Q: Which surface of the target does this nanobody cover? The target is a DUF86 domain-containing protein from the Parcubacteria group, possibly one domain of a longer chain.
Target sequence: MSFEKLFVLKKLNQLQDYIDELKDLLDKNSNKAILSNSGKMHIAERLLQLISDIMVDINQHFIKELNLKMVEDFQSTFYTLGDNNILQKKFAIKIAPVVGIRNRLVHRYEELDKKIFVEKLRDNYKDFYKYIKLINKYIKK
Starting nanobody sequence: QVQLVESGGGLVQPGRSLRLSCAASGYIDRDYFTAWYRQAPGKQRELVASINYEGDGDYADSVKGRFTISRDNGKNTVYLQMNSLKPEDTAVYYCNVVGTSYWGQGTQVTVSS

Computed backbone of the complex, before any changes:
Amino acid sequence: MSFEKLFVLKKLNQLQDYIDELKDLLDKNSNKAILSNSGKMHIAERLLQLISDIMVDINQHFIKELNLKMVEDFQSTFYTLGDNNILQKKFAIKIAPVVGIRNRLVHRYEELDKKIFVEKLRDNYKDFYKYIKLINKYIKK
Amino acid sequence: QVQLVESGGGLVQPGRSLRLSCAASGYIDRDYFTAWYRQAPGKQRELVASINYEGDGDYADSVKGRFTISRDNGKNTVYLQMNSLKPEDTAVYYCNVVGTSYWGQGTQVTVSS
Repeated sequence: MSFEKLFVLKKLNQLQDYIDELKDLLDKNSNKAILSNSGKMHIAERLLQLISDIMVDINQHFIKELNLKMVEDFQSTFYTLGDNNILQKKFAIKIAPVVGIRNRLVHRYEELDKKIFVEKLRDNYKDFYKYIKLINKYIKK
Repeated sequence: QVQLVESGGGLVQPGRSLRLSCAASGYIDRDYFTAWYRQAPGKQRELVASINYEGDGDYADSVKGRFTISRDNGKNTVYLQMNSLKPEDTAVYYCNVVGTSYWGQGTQVTVSS
């Protein structure tokens, strides 16, 4: 395997830090508290964007370094990793929609349903930890 | 909960050696790497070396050929052998289980004449 292992490990640490910040925010606050406080809402939004962008950075690193099929959209990078057994295929499909949320945060913020956003974060943030575990498992080979 | 404790830092002259230890208290998932980072004053923390459970090590270019990472799974301990030390190696050295919140408190290494 020809990829920069230390680059991926550094990105996994950065990813872990942001997921921990998100977990702390969610553990200390109800959904209502986050939705009613613009500061907490902005923190949740920024953390989702950072988490998504780091995962895409890792995906793109593998695609480039392993000469996998190039894709132009961020969501398809997850599908490519699933197709190449870097991620479990079912998991890649489950997590890829985070890019749609990220794109809405960056490009179409007025269309964001904030209640659904916070609900999905609370229900699904553990998938971000699973991403770390699956990437670690792949690179240890 | 896993606690990591670094030891072995100190003040040494250029060209000398030090051996750092990172002892873990508790179970570490075998899929995870353990790494040494260092942070010099006013600089960002940099990844120096990493090791998988099998003992395969990887190194930053700045330390290749001088530093060796190793592990004793029976003692739940990871080591960093630092040879041919240079003033530029002066930093606080931290161990970490990569992709977790498990960090040690750090050990100071100072390379000075």

A: It covers a patch formed by two helical stretches, one near each end of the target chain. The first offers Lys5, Leu6, Leu9, Asn13 and Gln16; the second offers Ile132, Lys133, Asn136, Lys137, Ile139 and Lys140. The patch is greasy in the middle, with polar asparagines and many positive lysines around it. Structures and binding outcomes here are all computed, not measured in a laboratory. Residues are numbered straight along each chain, not by an antibody scheme.

In the starting model, the binder's CDR1 residues Asp29 and Asp31 form salt bridges with target lysines, while Phe33 packs against Lys5, Leu9, Ile139 and Lys140. In CDR2, Asp58 pairs with Lys5. In CDR3, Asn96 and the backbone of Gly99 hydrogen-bond to Asn13, and Val98 packs on Leu9.

Q: Take V98I with T100S, both in CDR3. If the binder carried them, would its binding to the target get stronger?

A: No, it is predicted to weaken. Ile98 still packs on Leu9 and gains a backbone hydrogen bond to Asn136, and Ser100, where Thr100 made only slight contact, gains one to Gln16. But Gly99's backbone bond moves from Asn13 to Gln16, and Tyr32 and Asp58 lose packing on Asn136 and Leu6. That lost packing may outweigh the gains. The parent sequence stays as it was.

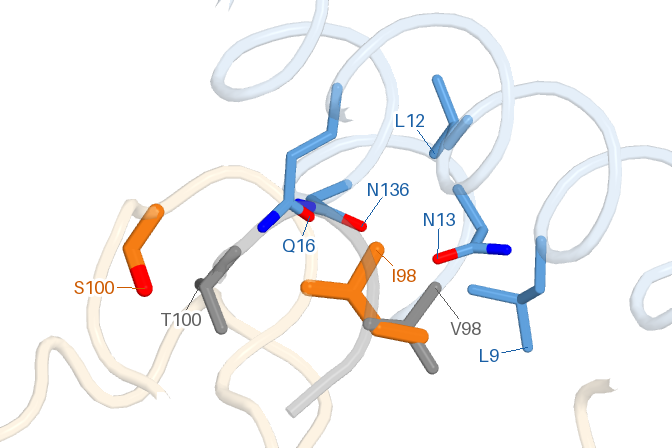
V98I and T100S near target residues Leu9, Leu12, Asn13, Gln16 and Asn136, with old side chains gray, new ones orange and the target's residues blue. Each close-up shows one of several predicted models, with close polar atoms joined by dashes; the text counts only contacts that most of the models share.

Q: Rate Y32I plus V98W as a modification to the binder's binding.

A: Harmful, most likely, and the predicted loss is large. In the parent, Tyr32 in CDR1 packs on Lys133 and Asn136, and Val98 on Leu9. With both changes, the model finds no reliable placement on the target. Tryptophan is much bulkier than valine, which may be too much for this spot, but Ile32 also gives up an aromatic ring, and the pair can't be separated. The parent is unchanged.

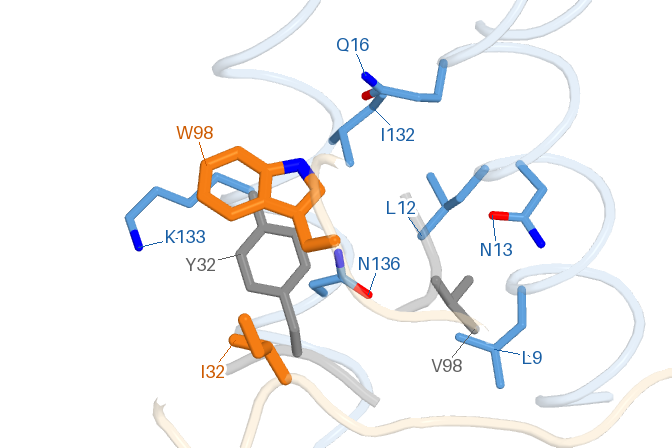
Y32I and V98W laid onto the earlier design's pose, near target residues Leu9, Leu12, Asn13, Gln16, Ile132, Lys133 and Asn136.

Q: Might the D56S variant, changed in CDR2, be expected to bind the target more poorly?

A: No; predicted binding is similar. Asp56 has no steady contact with the target, and neither does Ser56. Losing a negative charge here probably matters little because the residue sits off the interface. The change isn't carried forward.

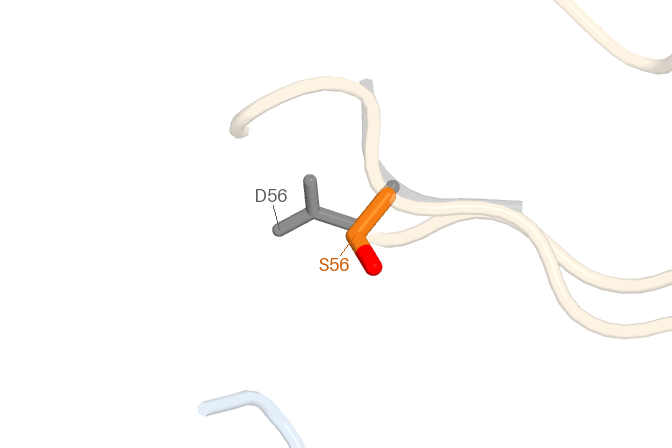
D56S in CDR2, with no target residue close enough to be drawn.

Q: True or false: the variant with Y32H and G99L binds the target less tightly than the parent sequence does.

A: True, it is predicted to bind far less tightly. The parent's Tyr32 packs on Lys133 and Asn136, and the backbone of Gly99 hydrogen-bonds to Asn13. The changed design has no dependable binding pose. Leucine puts a bulky side chain where glycine has none, a plausible source of trouble, though His32 may contribute. The parent stays in place.

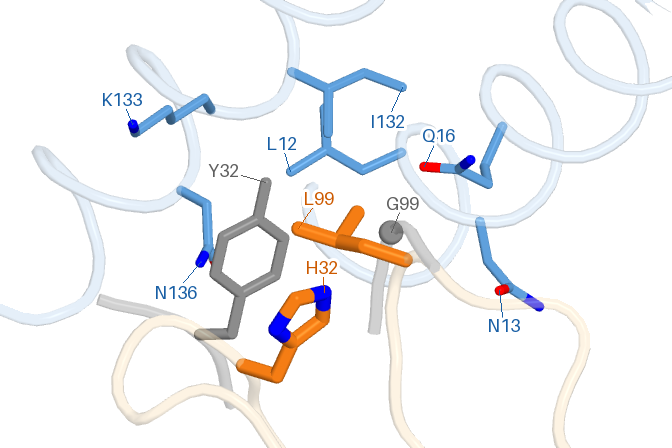
Y32H and G99L near target residues Leu12, Asn13, Gln16, Ile132, Lys133 and Asn136.

Q: Does F33E together with S101K help or hurt?

A: It hurts, and by a wide margin in the prediction. Phe33 packs on Lys5, Leu9, Ile139 and Lys140, while Ser101 in CDR3 only grazes Gln16 and Asp20. Afterwards the modelled complex is too uncertain to read contacts from. A charged glutamate is probably a poor substitute for a greasy ring against Leu9 and Ile139, but Lys101's share is unknown. The parent is kept.

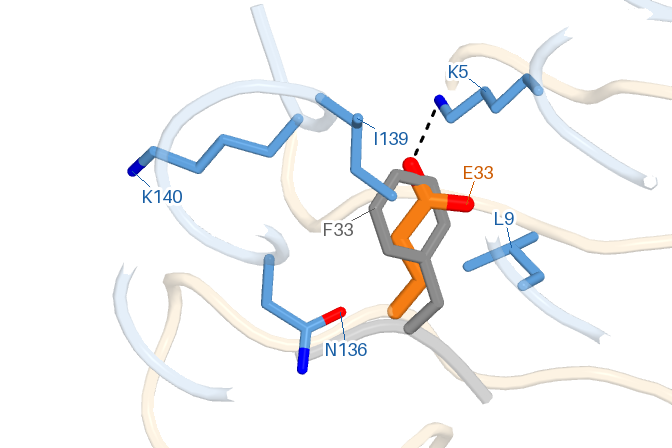
F33E near target residues Lys5, Leu9, Asn136, Ile139 and Lys140.

Q: Consider G99T alone. Would binding get stronger?

A: No, it is predicted to weaken greatly. Gly99 lends its backbone to a hydrogen bond with Asn13, and with Thr99 the model loses any trustworthy pose. As the only change, Thr99 accounts for the drop. Threonine's added side chain probably doesn't fit where glycine did. The parent remains.

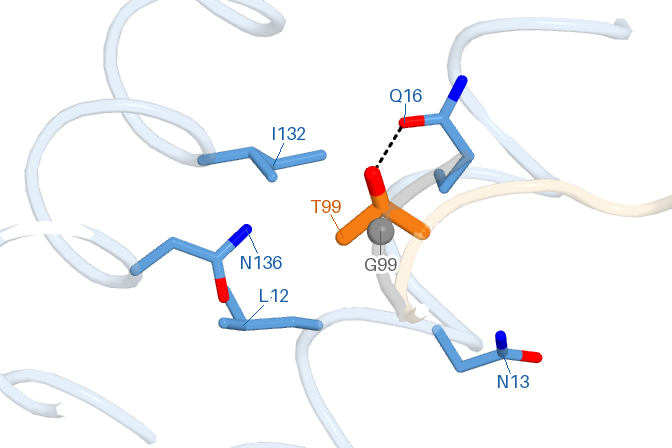
G99T near target residues Leu12, Asn13, Gln16, Ile132 and Asn136.

Q: Rate R30G, in CDR1, as a modification to the binder's binding.

A: Harmful, most likely, with a plain predicted loss. Arg30 makes only slight contact with Lys140. Gly30 gains a backbone hydrogen bond to that lysine, yet neighbouring Asp31 loses its salt bridge with Lys133. Losing that pairing of opposite charges may be the cost. Arg30 stays in the parent.

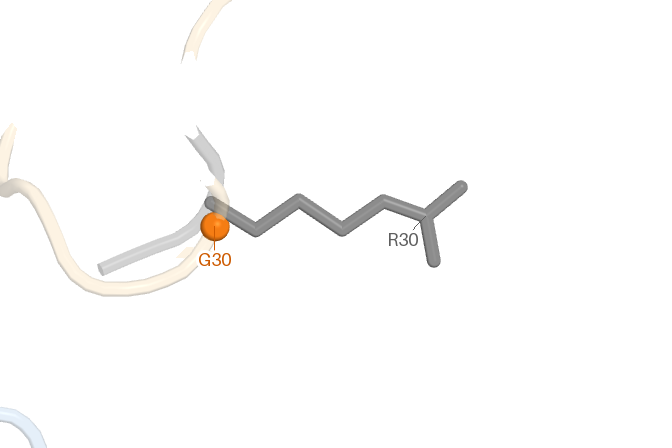
R30G in CDR1, with no target residue close enough to be drawn.

Q: Might the T100I variant be expected to bind the target more poorly?

A: No; it is predicted to bind better. Thr100 lightly touches Asn13 and Gln16, whereas Ile100 makes a backbone hydrogen bond to Gln16. Elsewhere, Phe33 gains a backbone bond to Asn136, Tyr37 packs on Asn13 and Val98 reaches Leu12. Against that, Asp31 loses its salt bridge with Lys133 and Gly99 its bond to Asn13. The contacts shift both ways, so they don't clearly explain the gain. Ile100 joins the parent sequence.

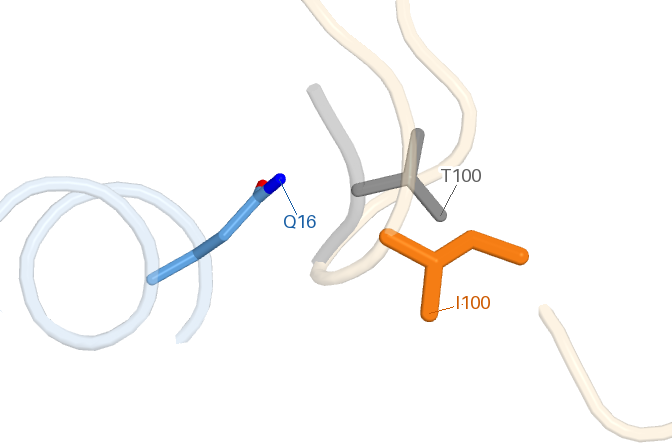
T100I near target residue Gln16.

Q: True or false: adding Y32Q and N52D makes the binder hold the target less tightly than the parent does.

A: True, it is predicted to bind much less tightly. Tyr32 packs on Lys133 and Asn136, and the side chain of Asn52 in CDR2 hydrogen-bonds to the backbone of Lys140. With Gln32 and Asp52, no convincing complex emerges. Gln32 lacks tyrosine's aromatic ring, which may hurt, but the effect can't be assigned to either change. The parent still carries Ile100 alone.

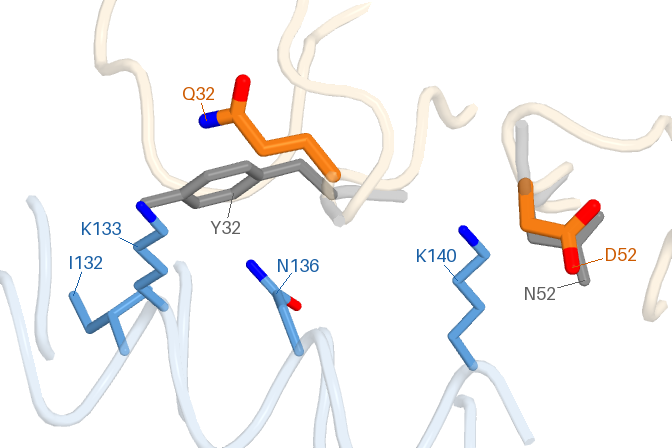
Y32Q and N52D near target residues Ile132, Lys133, Asn136 and Lys140.

Q: Does D31M with V98L help or hurt?

A: It hurts, with a large predicted loss. In the parent, Asp31 packs on Lys137 and forms a salt bridge with Lys140, while Val98 packs on Leu9 and Leu12 and hydrogen-bonds through its backbone to Asn136. The variant's position on the target is unresolved. Methionine can't supply the negative charge that pairs with lysine, a likely part of the loss, though Leu98 is not cleared. The parent is unchanged.

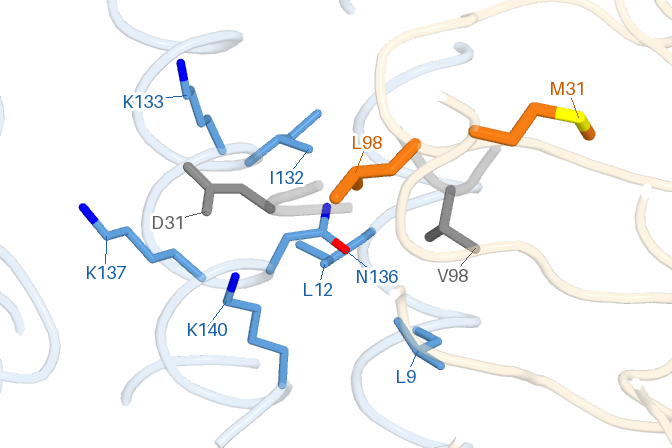
D31M and V98L laid onto the earlier design's pose, near target residues Leu9, Leu12, Ile132, Lys133, Asn136, Lys137 and Lys140.

Q: Next, N52S and S101G together. Would binding get stronger?

A: Yes, it is predicted to get stronger. Ser52 gives up Asn52's bond to the Lys140 backbone and only brushes that residue. Gly101 likewise loses Ser101's backbone bond to Gln16. In return, Glu54 in CDR2 forms a salt bridge with Lys140, and Gly99 recovers its backbone bond to Asn13. The new pairing of opposite charges may help, but the two changes share the credit. Both enter the parent sequence.

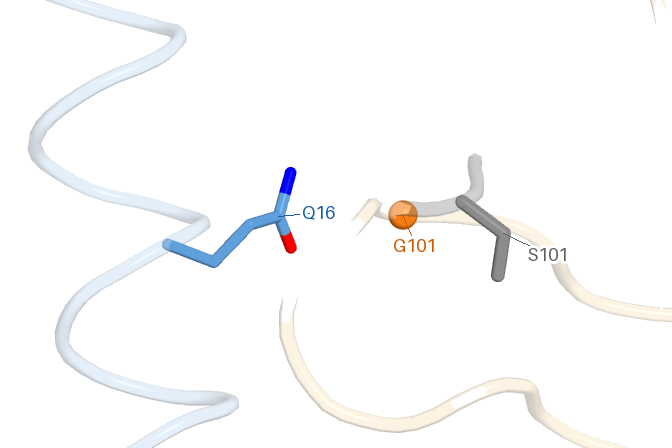
S101G near target residue Gln16.

Q: Rate Y59I, in CDR2, as a modification to the binder's binding.

A: Neutral, most likely, by the prediction. Tyr59 barely reaches Leu6, and Ile59 does no more. With so little contact either way, losing the aromatic ring probably costs little. Tyr59 stays.

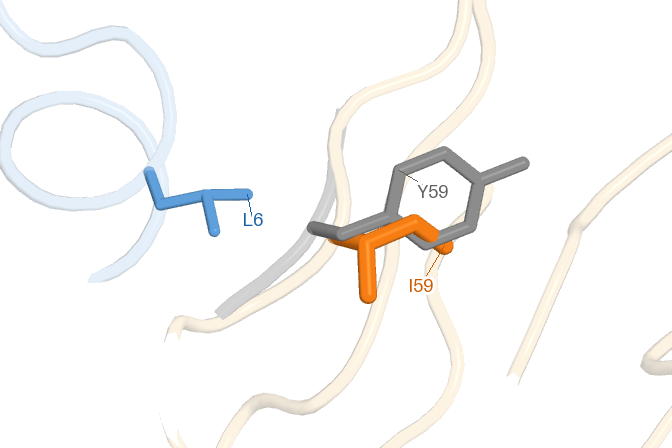
Y59I near target residue Leu6.

Q: Might F33H with I100T be expected to bind the target more poorly?

A: No; the prediction is better binding. His33 keeps Phe33's packing on Lys5, Leu9, Ile139 and Lys140, and its side chain adds hydrogen bonds to Lys5 and Asn136. Thr100, like Ile100, only lightly touches Gln16. Ser52 also gains packing on Lys140. Histidine's ring can both pack and hydrogen-bond, which may suit this mixed surface, though Thr100's part is not isolated. Both changes are carried forward, returning position 100 to its starting residue.

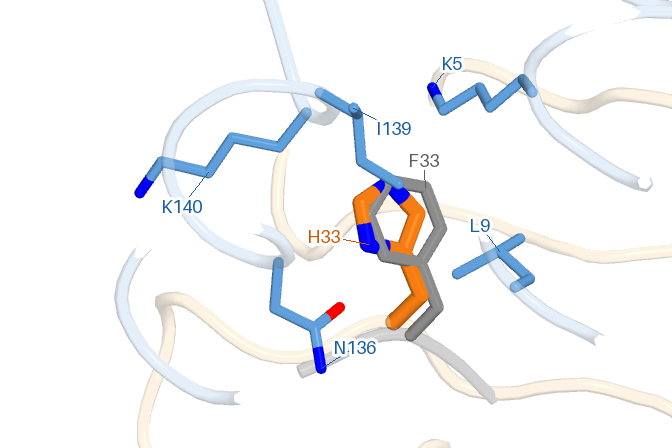
F33H near target residues Lys5, Leu9, Asn136, Ile139 and Lys140.

Q: True or false: S52Q plus G99N gives a binder that holds the target less tightly than the parent.

A: True, it is predicted to bind far less tightly. Ser52 packs on Lys140 and Gly99's backbone bonds to Asn13; with Gln52 and Asn99, the model can't place the binder with confidence. Asn99 adds a side chain where glycine has none, a likely problem, but the larger Gln52 could also contribute. The parent keeps Ser52 and Gly99.

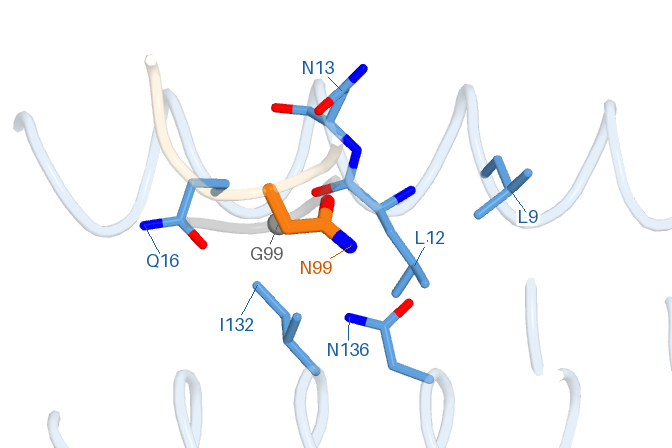
G99N near target residues Leu9, Leu12, Asn13, Gln16, Ile132 and Asn136.

Q: Does Y32E with Y59P help or hurt?

A: Neither; predicted binding is about equal. Glu32 only skims Asn136, losing Tyr32's packing there and on Lys133, and Pro59 touches Leu6 as lightly as Tyr59. His33 loses its hydrogen bonds to Asn136, and Ser52 its packing on Lys140. The binder's Arg45, however, gains a salt bridge with the target's Asp17, which may offset those losses. The parent stays the same.

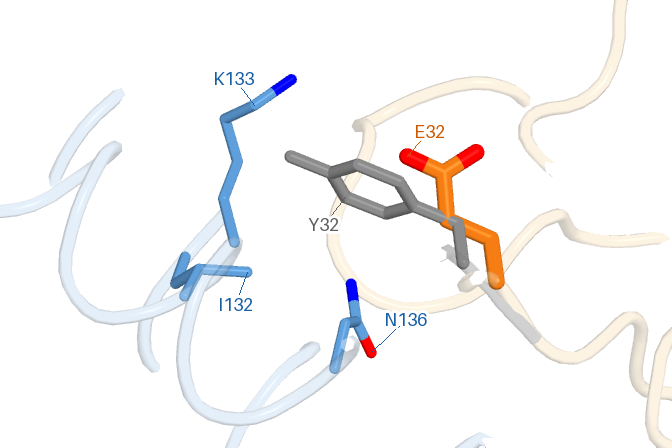
Y32E near target residues Ile132, Lys133 and Asn136.

Q: Now R30K and D31N, both in CDR1. Would binding get stronger?

A: No, it is predicted to weaken. Asp31 forms salt bridges with Lys133 and Lys140; Asn31 manages a hydrogen bond to Lys140 and some packing. Arg30's slight contact disappears with Lys30, and Asp29 loses its salt bridge with Lys133. Asparagine has no charge to pair with the lysines, which probably contributes, although Lys30 comes along with it. Neither change is kept.

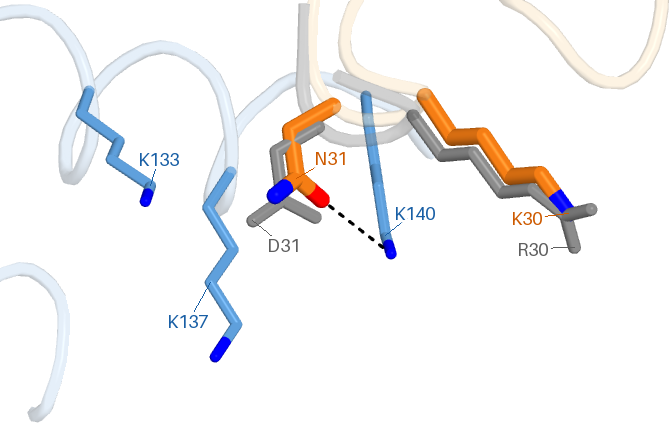
R30K and D31N near target residues Lys133, Lys137 and Lys140.

Q: Rate S50V, in CDR2, as a modification to the binder's binding.

A: Harmful, most likely, and by a large predicted margin. Ser50 just touches Leu6 and Leu9, and Val50 packs on both. Yet His33 loses its hydrogen bonds to Asn136, and Glu54 its packing on Lys140. The bulkier valine may gain greasy contact at the expense of these neighbours. Ser50 stays in the parent.

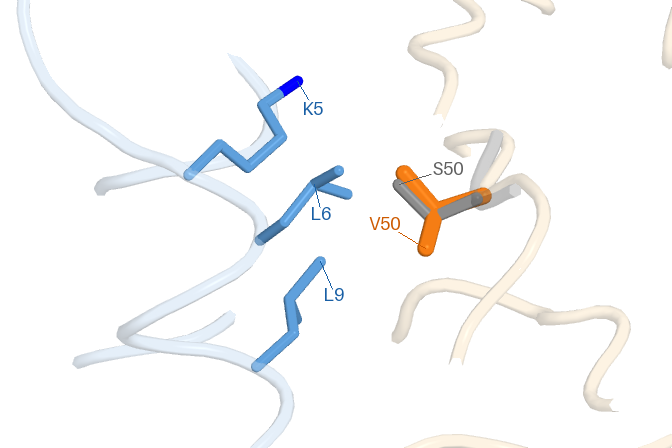
S50V near target residues Lys5, Leu6 and Leu9.

Q: Might H33Y with D58N be expected to bind the target more poorly?

A: Yes, poorer binding is predicted. Tyr33 still bonds to Lys5 and packs on Leu9, Ile139 and Lys140, but loses His33's bonds to Asn136. Asn58 packs on Lys5 and Leu6 without Asp58's salt bridge to Lys5 or its contact with Ser2. Losing that charge pair is a likely cost, though Tyr33 may share the blame. The parent keeps His33 and Asp58.

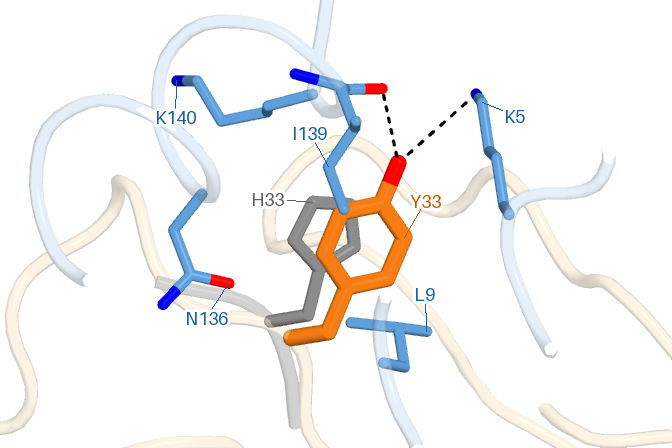
H33Y near target residues Lys5, Leu9, Asn136, Ile139 and Lys140.

Q: Which design is best overall, then?

A: The parent that now stands, which differs from the starting sequence by F33H, N52S and S101G. Its predicted binding is far better than the start's, and its modelled interface is confident.
Final nanobody sequence: QVQLVESGGGLVQPGRSLRLSCAASGYIDRDYHTAWYRQAPGKQRELVASISYEGDGDYADSVKGRFTISRDNGKNTVYLQMNSLKPEDTAVYYCNVVGTGYWGQGTQVTVSS

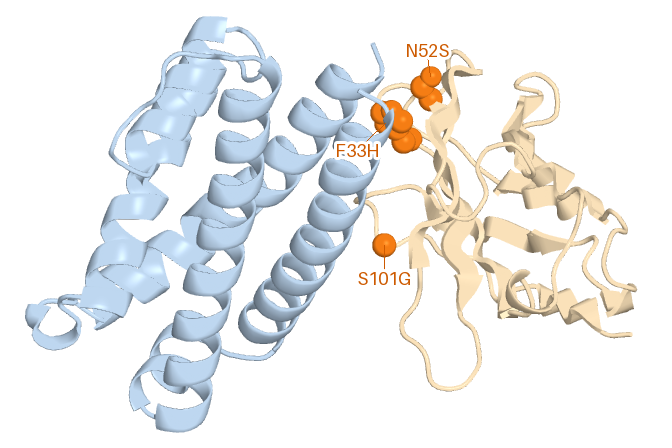
The whole final complex, target pale blue and binder pale orange, with the side chains that differ from the start as orange spheres.

Q: What does this target want from a binder?

A: The predictions favor negative charge facing its lysines. Asp29 and Asp31 meet Lys133, Asp31 and Glu54 meet Lys140, and Asp58 meets Lys5. Designs that neutralize Asp31 or Asp58 fare worse, though always alongside another change.

At position 33, they favor a ring that packs on Leu9 and Ile139 while bonding to Lys5 and Asn136. Histidine appears in the best design; glutamate and tyrosine appear in weaker ones, again in pairs.

Gly99 is the firmest lesson in CDR3: threonine alone is badly harmful, and leucine and asparagine appear only in failing pairs. Keeping glycine there, with its backbone bonded to Asn13, is favored. Val98 against Leu9 is also worth keeping, since every design that replaces it does worse, though never by that change alone. Asn96 and Tyr37, both bonded to Asn13, are never varied.

In CDR2, small Ser50 is favored over valine, even though valine touches more leucine. Ser52 sits in the best design, while aspartate and glutamine there occur only in failing pairs. Arg30 is better kept than cut to glycine.

Elsewhere there is more freedom. Positions 56 and 59 tolerate change, and Thr100 can be isoleucine in some backgrounds. Tyr32 is less clear: three replacements accompany large losses, but glutamate, paired with Y59P, comes out even. What the predictions warn against most is added bulk at Gly99 or Ser50, and loss of the negative charges that face the lysines.